# Sequential redesign of a minibinder against a Clostridia peptidase S24-like protein

The target was a peptidase S24-like protein from Clostridia, and the sequence used may represent one domain of it.

Target sequence: MRKEWTILDNNLYRNNKVFKGEKIVPIMKEILDKGGECKLVVTGNSMFPTLKNKESSVILTSLNKRKVKKGEIVFIQRDSGEYILHRVYKIIDNNKFIMNGDAQEWVEVVRFDQVIGVVKTILHNNNDDKDKEIYCDDSIYKLKILLWMKCRKFRRNIFKGYSLLKKIANLN

Starting binder, 64 residues: MEEPLSEEEFEERLKRIKRRFREIVKKKGIEAFFEYLLSLGDEPYTEENMDRINDVALEVLKEQ

A model of the two together, with the target as the first chain:
Amino acid sequence: MRKEWTILDNNLYRNNKVFKGEKIVPIMKEILDKGGECKLVVTGNSMFPTLKNKESSVILTSLNKRKVKKGEIVFIQRDSGEYILHRVYKIIDNNKFIMNGDAQEWVEVVRFDQVIGVVKTILHNNNDDKDKEIYCDDSIYKLKILLWMKCRKFRRNIFKGYSLLKKIANLN
Amino acid sequence: MEEPLSEEEFEERLKRIKRRFREIVKKKGIEAFFEYLLSLGDEPYTEENMDRINDVALEVLKEQ
Repeated sequence: MRKEWTILDNNLYRNNKVFKGEKIVPIMKEILDKGGECKLVVTGNSMFPTLKNKESSVILTSLNKRKVKKGEIVFIQRDSGEYILHRVYKIIDNNKFIMNGDAQEWVEVVRFDQVIGVVKTILHNNNDDKDKEIYCDDSIYKLKILLWMKCRKFRRNIFKGYSLLKKIANLN
Repeated sequence: MEEPLSEEEFEERLKRIKRRFREIVKKKGIEAFFEYLLSLGDEPYTEENMDRINDVALEVLKEQ
């Protein structure tokens, strides 16, 4: 059974114990580079609807096993020190790419050397006994993600529609 | 609910932890190594001492 971590305020949490990101992230990177995998609990809403706050987890793998390319979700450290899970929107060159949160319309330029790991599997935890697994290599997933990426400029309107439908469902 | 270890006590404990890291990664592999490291985070080490444990873990990994 993989142990899972939660990221909050530049720290990593497990079983109510705080691990400093500056100490544990290099260890995590070594583990990934040696063929291990790490499971992270998603926090925050920037990757909604693909990843849901405290309901989704991701399984990370190394950059050697899974390439950083358009459509992949990467675990990355910003220059501010903040850890984030965002989607690769566009490769710029050998050093830089543009990332985007699935809930966001704006983009951010980042460097490949800031990438800690690449997501291979998404896990959705329900109140049920079994997590729903989505493999990032799945063709249906990839198609949905391509469509979502093309809709980046319209996400505000899409989320307004979602909110309206949710309100109507609660009235009925 | 343990009281903090003295520096001498922790240094001895750290030596045993380092040997354990080496044994686990060699005999059981990287996944078991990571599980052991995480289990140490469940123990009542001070922040400073946990930092030192993490430093030793990284050192052992780089030896591989």

All structures and binding outcomes described here were computed, not measured, and any of them could be wrong.

## 1. Glu35→Gln/Glu47→Gln

The first variant replaced two acidic binder residues with their neutral amides, Glu35 in helix 2 and Glu47 in helix 3. The starting design had no reliably modelled binding position, so the contacts of the two glutamates could not be described.

Predicted binding was stronger, and the double mutant became the parent sequence. In its model, the Gln35 side chain hydrogen-bonded to the backbone of target Lys3, and the Gln47 side chain to the backbone of target Val18. Amides can form such bonds without carrying a charge, which may have helped, but the two mutations were not separated.

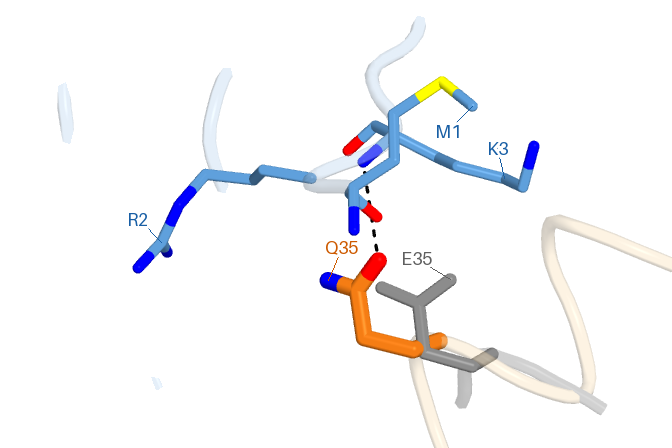
Close-up of Glu35→Gln beside target residues Met1, Arg2 and Lys3, with the old side chain in gray, the new one in orange and the target's residues in blue. Here and below, any dashes link polar atoms that lie close in one sampled model; the text counts only contacts that most of the models share.

## 2. Leu38→Val

Leu38 lies in helix 2 of the binder. In the parent sequence its side chain rested against target Lys3 and Trp5, while its backbone hydrogen-bonded to target Arg14. The mutation to valine kept the side chain nonpolar but shortened it.

The modelled interaction got weaker, and the parent sequence was retained. No dependable position was obtained for Val38, so its contacts cannot be compared directly. A plausible reason is that the smaller side chain filled less of the space beside Trp5.

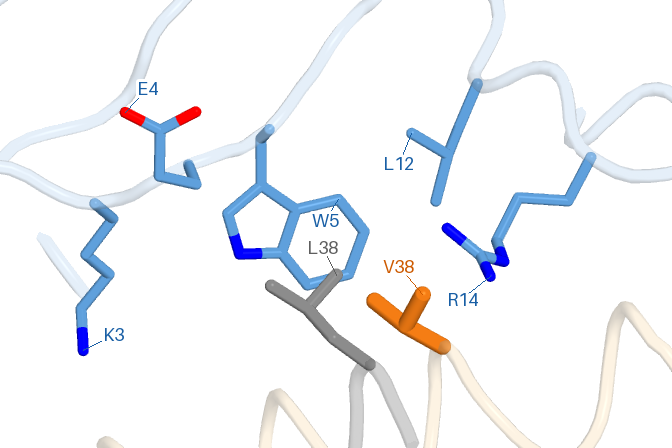
Close-up of Leu38→Val with target residues Lys3, Trp5 and Arg14 among those drawn.

## 3. Phe34→Arg/Leu38→His

This variant changed two helix 2 residues of the same parent sequence. Phe34 packed against target Trp5, Ile31 and Cys38. Leu38 covered Lys3 and Trp5 and made its backbone hydrogen bond to Arg14. Arginine replaced the first and histidine the second.

Predicted affinity fell sharply, and neither mutation was carried forward. The model gave no trustworthy placement for either new side chain. Exchanging two nonpolar residues for a charged one and a polar one probably suited this largely nonpolar surface poorly, although the share of each mutation is unknown.

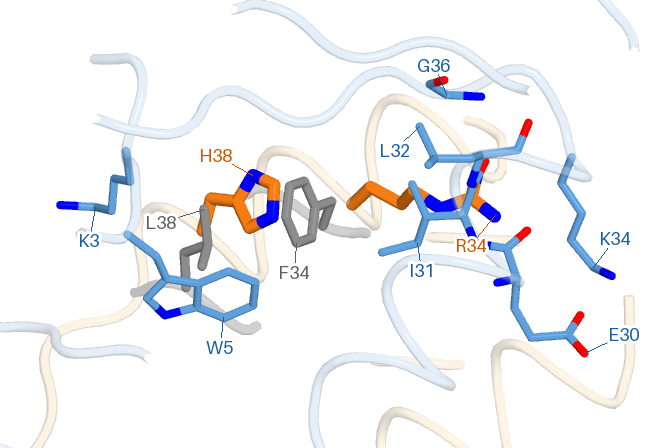
Close-up of Phe34→Arg and Leu38→His, the variant laid onto the earlier design's pose, near target residues Trp5, Ile31 and Lys34.

## 4. Ile30→Thr/Asn54→Gln

Ile30, in helix 2, touched target Ile31 and Lys34. Asn54, in helix 3, touched target Ile27. The variant introduced the smaller, more polar threonine at position 30 and lengthened the amide side chain at position 54.

The pair was predicted to improve binding by a large margin and was adopted as the parent sequence. Thr30 retained only the Ile31 contact, whereas Gln54 reached Phe19, Lys23 and Ile27. Elsewhere, Phe34 gained contacts with Ile24 and Met28, and Leu37 gained one with Phe19; Leu38 lost Lys3, and the backbone hydrogen bond from Gly41 to Lys17 disappeared. The longer reach of glutamine may have contributed, but the variant does not isolate it from the change at position 30.

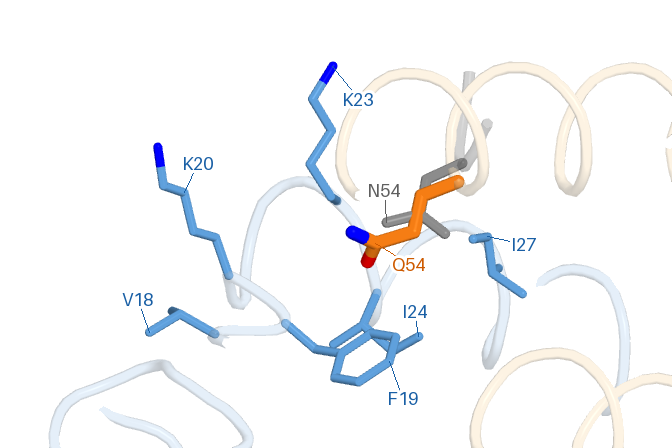
Close-up of Asn54→Gln with target residues Phe19, Lys23 and Ile27 among those drawn.

## 5. Asp51→Ala/Leu61→Phe

Both mutations fell in helix 3. Asp51 formed a salt bridge with target Lys20 and lay against Lys23. Leu61 packed against Ile27, Glu30 and Ile31, and its backbone hydrogen-bonded to Lys34. Alanine removed the acid at position 51, and phenylalanine put an aromatic ring at position 61.

Predicted binding was far weaker, so the parent sequence stood. Ala51 made only slight contact with Lys23, and Phe61 kept Ile27 and Glu30 but not Ile31. Gln54 gave up its contacts with Lys23 and Ile27 for a side-chain hydrogen bond to the backbone of Val18. Loss of the negative charge facing two lysines is one likely cause; the altered packing at position 61 is another.

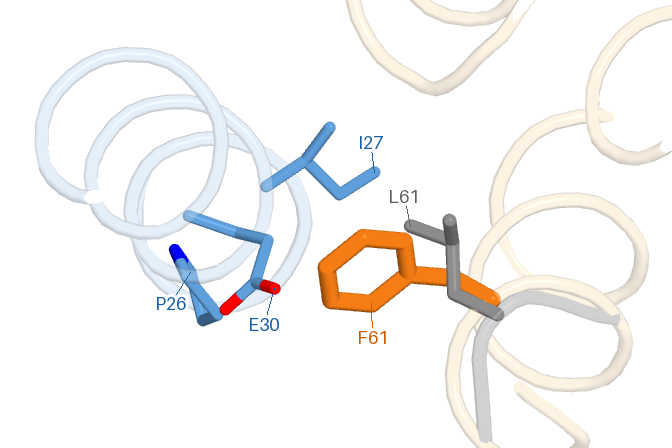
Close-up of Leu61→Phe, the old binder laid onto the new pose, with target residues Pro26, Ile27 and Glu30.

## 6. Thr30→Pro/Phe34→Asp

Two helix 2 positions were changed together. Thr30 touched target Ile31, while Phe34 packed against Ile24, Met28, Ile31 and Cys38. Proline was placed at the first position and aspartate at the second.

The modelled interaction became much weaker, and the variant was dropped. The whole binder shifted on the target. Pro30 met Ile31, Lys34 and Gly36; Asp34 hydrogen-bonded to Trp5 and still touched Ile31, but the rest of the phenylalanine's contacts were gone. Leu58 and Lys62 also lost contact with Glu30. A small, charged side chain was probably a poor substitute for an aromatic ring among nonpolar residues, though the proline may also have played a part.

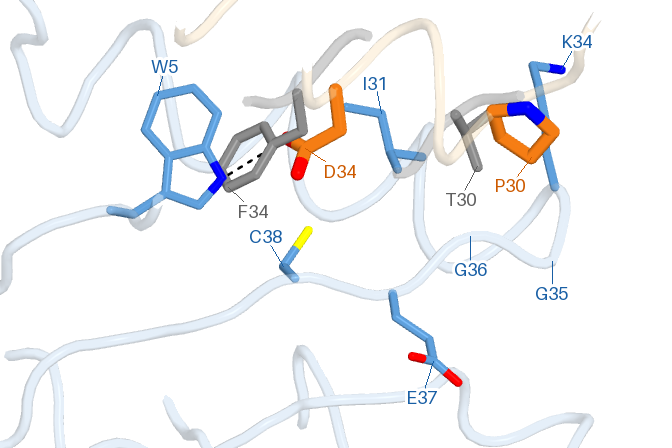
Close-up of Thr30→Pro and Phe34→Asp near target residues Trp5, Ile31, Lys34 and Cys38.

## 7. Leu61→Glu

Here Leu61 was mutated alone. In the parent sequence this helix 3 residue packed against target Ile27, Glu30 and Ile31, with a backbone hydrogen bond to Lys34. Glutamate is longer than leucine and negatively charged.

The mutation was predicted to impair binding severely, and Leu61 was kept. Glu61 had no confidently modelled position. The likely problem was charge: a second acid would have been brought close to target Glu30 and set among isoleucines.

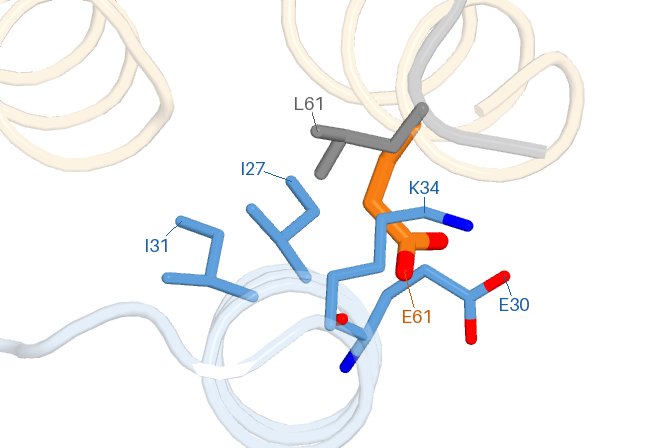
Close-up of Leu61→Glu, the variant laid onto the earlier design's pose, with target residues Ile27, Glu30, Ile31 and Lys34.

## 8. Thr30→Met

This variant returned to position 30 in helix 2, where Thr30 touched target Ile31. Methionine is longer, flexible and nonpolar.

Predicted affinity was essentially unchanged, and threonine remained in the parent sequence. Met30 nevertheless touched more of the target, reaching Ile31, Lys34 and Gly36. The Glu31 side chain gained a hydrogen bond to the backbone of Lys39, while the backbone bond from Leu61 to Lys34 was lost. These gains and losses may have offset one another.

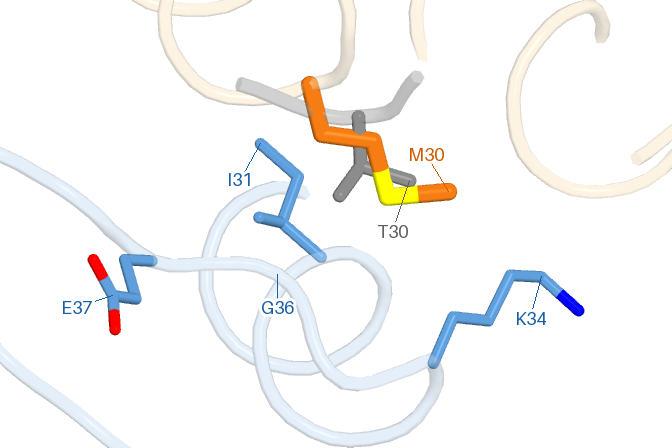
Close-up of Thr30→Met with target residues Ile31, Lys34, Gly36 and Glu37.

## 9. Leu58→Val/Leu61→Ile

Leu58 and Leu61 sit on the same helix 3. The first packed against target Pro26, Ile27 and Glu30; the second against Ile27, Glu30 and Ile31, with its backbone bonded to Lys34. Both replacements, valine at 58 and isoleucine at 61, were nonpolar and branched close to the backbone.

Predicted binding dropped by a large margin, and both leucines were retained. Val58 touched only Ile27, and Ile61 kept Glu30 and Ile31 but lost Ile27. Leu37 gained Ile24, while Leu38 lost Trp5 and Gln54 lost Ile27. Nonpolar character alone was apparently not enough here; the size and shape of the side chains probably mattered too.

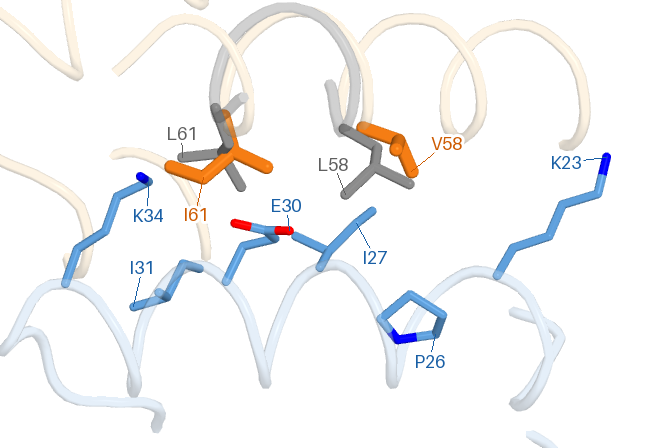
Close-up of Leu58→Val and Leu61→Ile with target residues Pro26, Ile27, Glu30 and Ile31 among those drawn.

## 10. Met1→Ser

Met1 belongs to the flexible start of the binder and had no lasting contact with the target. Serine replaced it, giving a smaller and more polar residue.

The predicted effect on binding was negligible, and the parent sequence was left as it was. Ser1 made no lasting contact either, which fits the lack of effect.

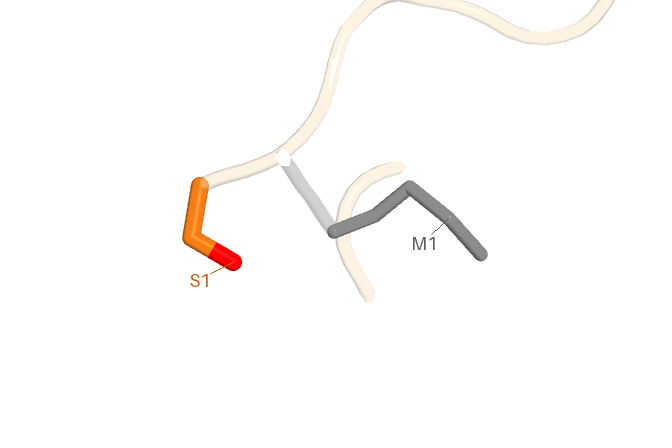
Close-up of Met1→Ser, the old binder laid onto the new pose, with no target residue near enough to be drawn.

## 11. Gln47→Lys

Gln47, near the start of helix 3, lay against target Val18, and its side chain hydrogen-bonded to that residue's backbone. Lysine substituted a positive charge for the neutral amide.

Predicted affinity barely moved, and Gln47 stayed. Lys47 lost both interactions with Val18 and came near target Lys20, a pairing of like charges. Leu37 gained Ile24, but Leu38 lost Trp5 and the backbone of Tyr45 lost its hydrogen bond to Lys17. On contacts alone a penalty might have been expected, so they do not account for the result.

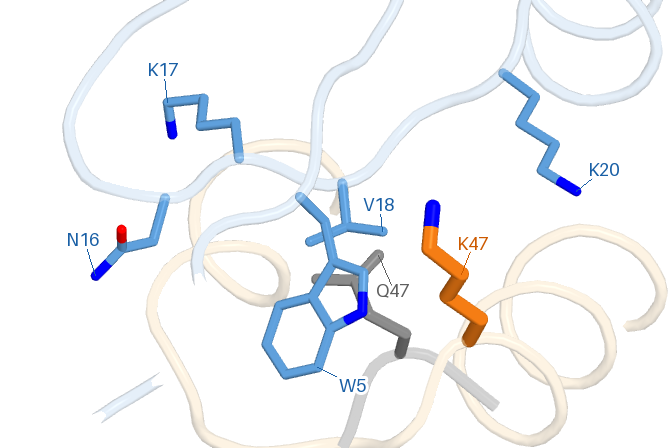
Close-up of Gln47→Lys with target residues Lys17, Val18 and Lys20 among those drawn.

## 12. Gln47→Tyr

The same glutamine, with its packing and side-chain hydrogen bond at target Val18, was next exchanged for tyrosine, which has a large aromatic ring.

This time the modelled interaction weakened greatly, and the mutation was rejected. Tyr47 still packed against Val18 but no longer hydrogen-bonded to its backbone, and Leu37 gained Ile24. Since Lys47 lost that same bond without a predicted penalty, the bond alone is a poor explanation. The bulk of the ring may have been harder to accommodate, although the contacts do not show this.

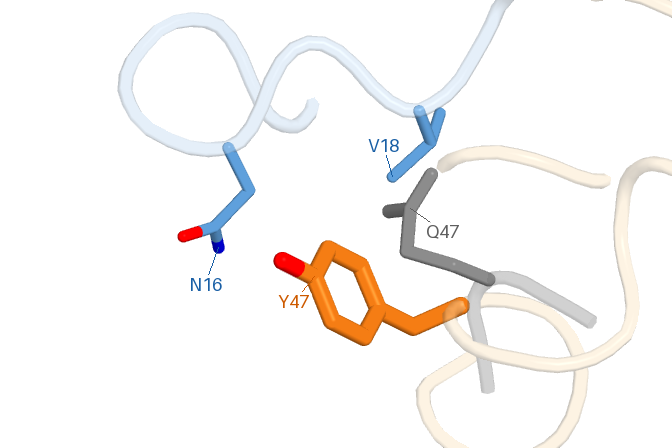
Close-up of Gln47→Tyr, the old binder laid onto the new pose, with target residues Asn16 and Val18.

## 13. Ser39→Asp

Ser39, in helix 2, made only marginal contact with target Trp5. Aspartate introduced a negative charge at this position.

The variant was predicted to bind about as well as the parent sequence, which was kept. Asp39 turned up at the margin of target Arg14. Opposite charges should attract, but so slight a contact probably contributed little.

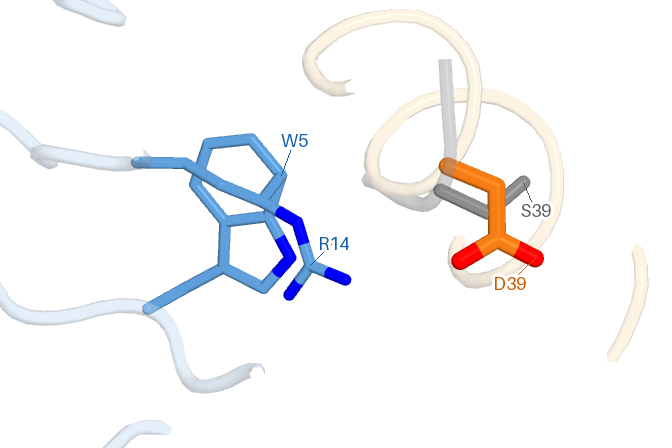
Close-up of Ser39→Asp with target residues Trp5 and Arg14.

## 14. Phe33→Met/Phe34→Val/Gln47→Glu

Three positions changed at once. Phe33 brushed target Ile27 and Ile31; its neighbor Phe34 packed against Ile24, Met28, Ile31 and Cys38; Gln47 held its contacts with Val18. The replacements were methionine, valine and glutamate, respectively.

Predicted binding was much weaker, and none of the three was carried forward. No new side chain had a dependable modelled position. Loss of aromatic bulk at position 34 is a reasonable suspect, but the variant cannot separate it from the other two changes.

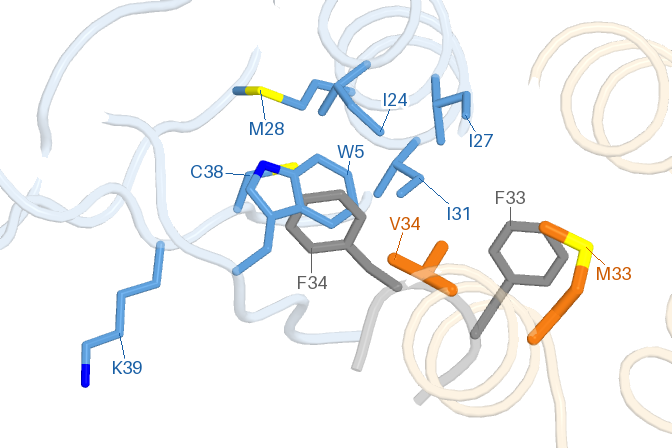
Close-up of Phe33→Met and Phe34→Val with target residues Ile24, Met28, Ile31 and Cys38 among those drawn.

## 15. Gln47→Leu

Position 47 was changed once more, from the glutamine that packed against target Val18 and hydrogen-bonded to its backbone to leucine, which is nonpolar and cannot form that bond through its side chain.

Predicted affinity held steady, and glutamine was retained. Leu47 preserved the packing on Val18. Leu37 gained Ile24, while Asp42 lost a hydrogen bond to Asn15 and the Tyr45 backbone lost its bond to Lys17. Continued nonpolar contact with Val18 may have compensated for the missing bonds.

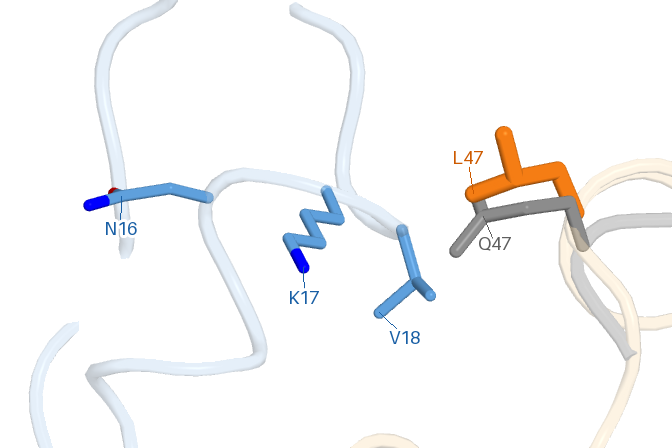
Close-up of Gln47→Leu with target residues Asn16, Lys17 and Val18.

## 16. Glu31→Gly

Glu31, in helix 2, packed against target Glu37 and hydrogen-bonded through its side chain to that residue's backbone, but the two acids also brought like charges together. Glycine removed the side chain altogether.

Predicted binding was stronger, and Gly31 entered the parent sequence. Gly31 only grazed Glu37, while Leu37 gained Ile24 and Gln47 gained Lys20. Relief of the repulsion between the two acids probably outweighed the lost hydrogen bond.

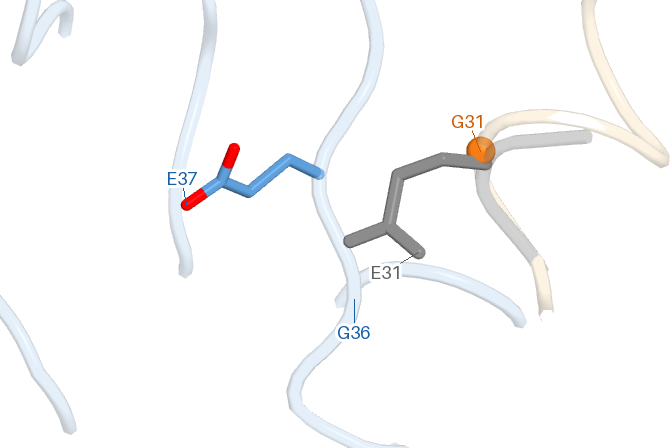
Close-up of Glu31→Gly with target residues Gly36 and Glu37.

## 17. Met1→Ser/Pro4→Tyr/Thr30→Met

The last variant combined two changes in the loop at the start of the binder with one in helix 2. Neither Met1 nor Pro4 had a lasting target contact, and Thr30 touched target Ile31.

The combination was predicted to improve binding, and it replaced the parent sequence. Ser1 and Tyr4 still had no lasting contact. Met30 again reached Ile31, Lys34 and Gly36, and the Leu61 backbone again lost its bond to Lys34. Met1→Ser and Thr30→Met had each been nearly neutral alone in an earlier parent sequence, and Pro4→Tyr was never tested alone, so the contacts leave the source of the gain open.

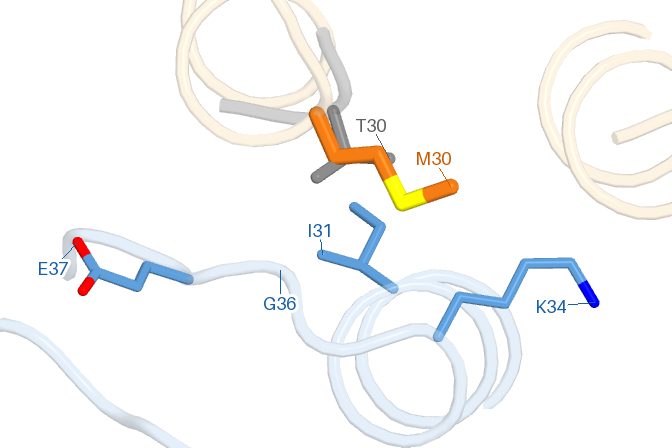
Close-up of Thr30→Met with target residues Ile31, Lys34, Gly36 and Glu37.

## The final design

The variant from the seventeenth trial was the best overall, with predicted binding far stronger than that of the starting design and a confidently modelled interface.

Final binder sequence: SEEYLSEEEFEERLKRIKRRFREIVKKKGMGAFFQYLLSLGDEPYTQENMDRIQDVALEVLKEQ

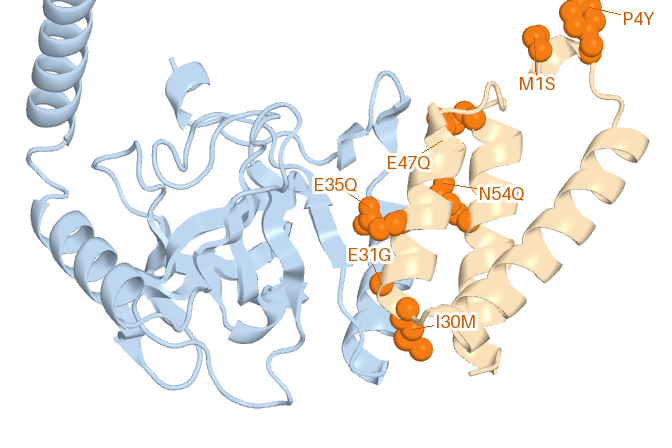
The whole final complex, with the target in pale blue, the binder in pale orange and the side chains that differ from the start as orange spheres.

## What this target favors in a binder

The predictions favored a nonpolar core contributed by two binder helices. From helix 2, Phe34 covered target Ile24, Met28, Ile31, Cys38 and Leu40, and Leu37 and Leu38 met Phe19. Every variant that replaced Phe34 was predicted to be much weaker, though always alongside other mutations, so a large aromatic residue is the prudent choice there. At position 38, shortening leucine to valine was harmful by itself.

From helix 3, Leu58 and Leu61 covered the stretch around Ile27, Glu30 and Ile31. An acid at position 61 is to be avoided, as the single mutation to glutamate showed. Phenylalanine and isoleucine also appeared in much weaker variants, but never alone. The backbone bond from Leu61 to Lys34 seemed dispensable, since it was absent from the final model.

Around this core, the target's basic residues favored well-placed acids: in the final model Asp42 paired with Arg14 and Asp55 with Lys23, while Asp51 lay against Lys23. Near target Glu37, by contrast, removing the acid at position 31 was predicted to help. Gln54 bridged Phe19, Lys23 and Ile27, and a long amide looks suitable there, although it arrived together with another change. Position 47 tolerated glutamine, lysine or leucine, but not tyrosine. Position 30 accepted threonine or methionine with little predicted difference. Residues without target contact, such as Met1, offered no clear handle on binding.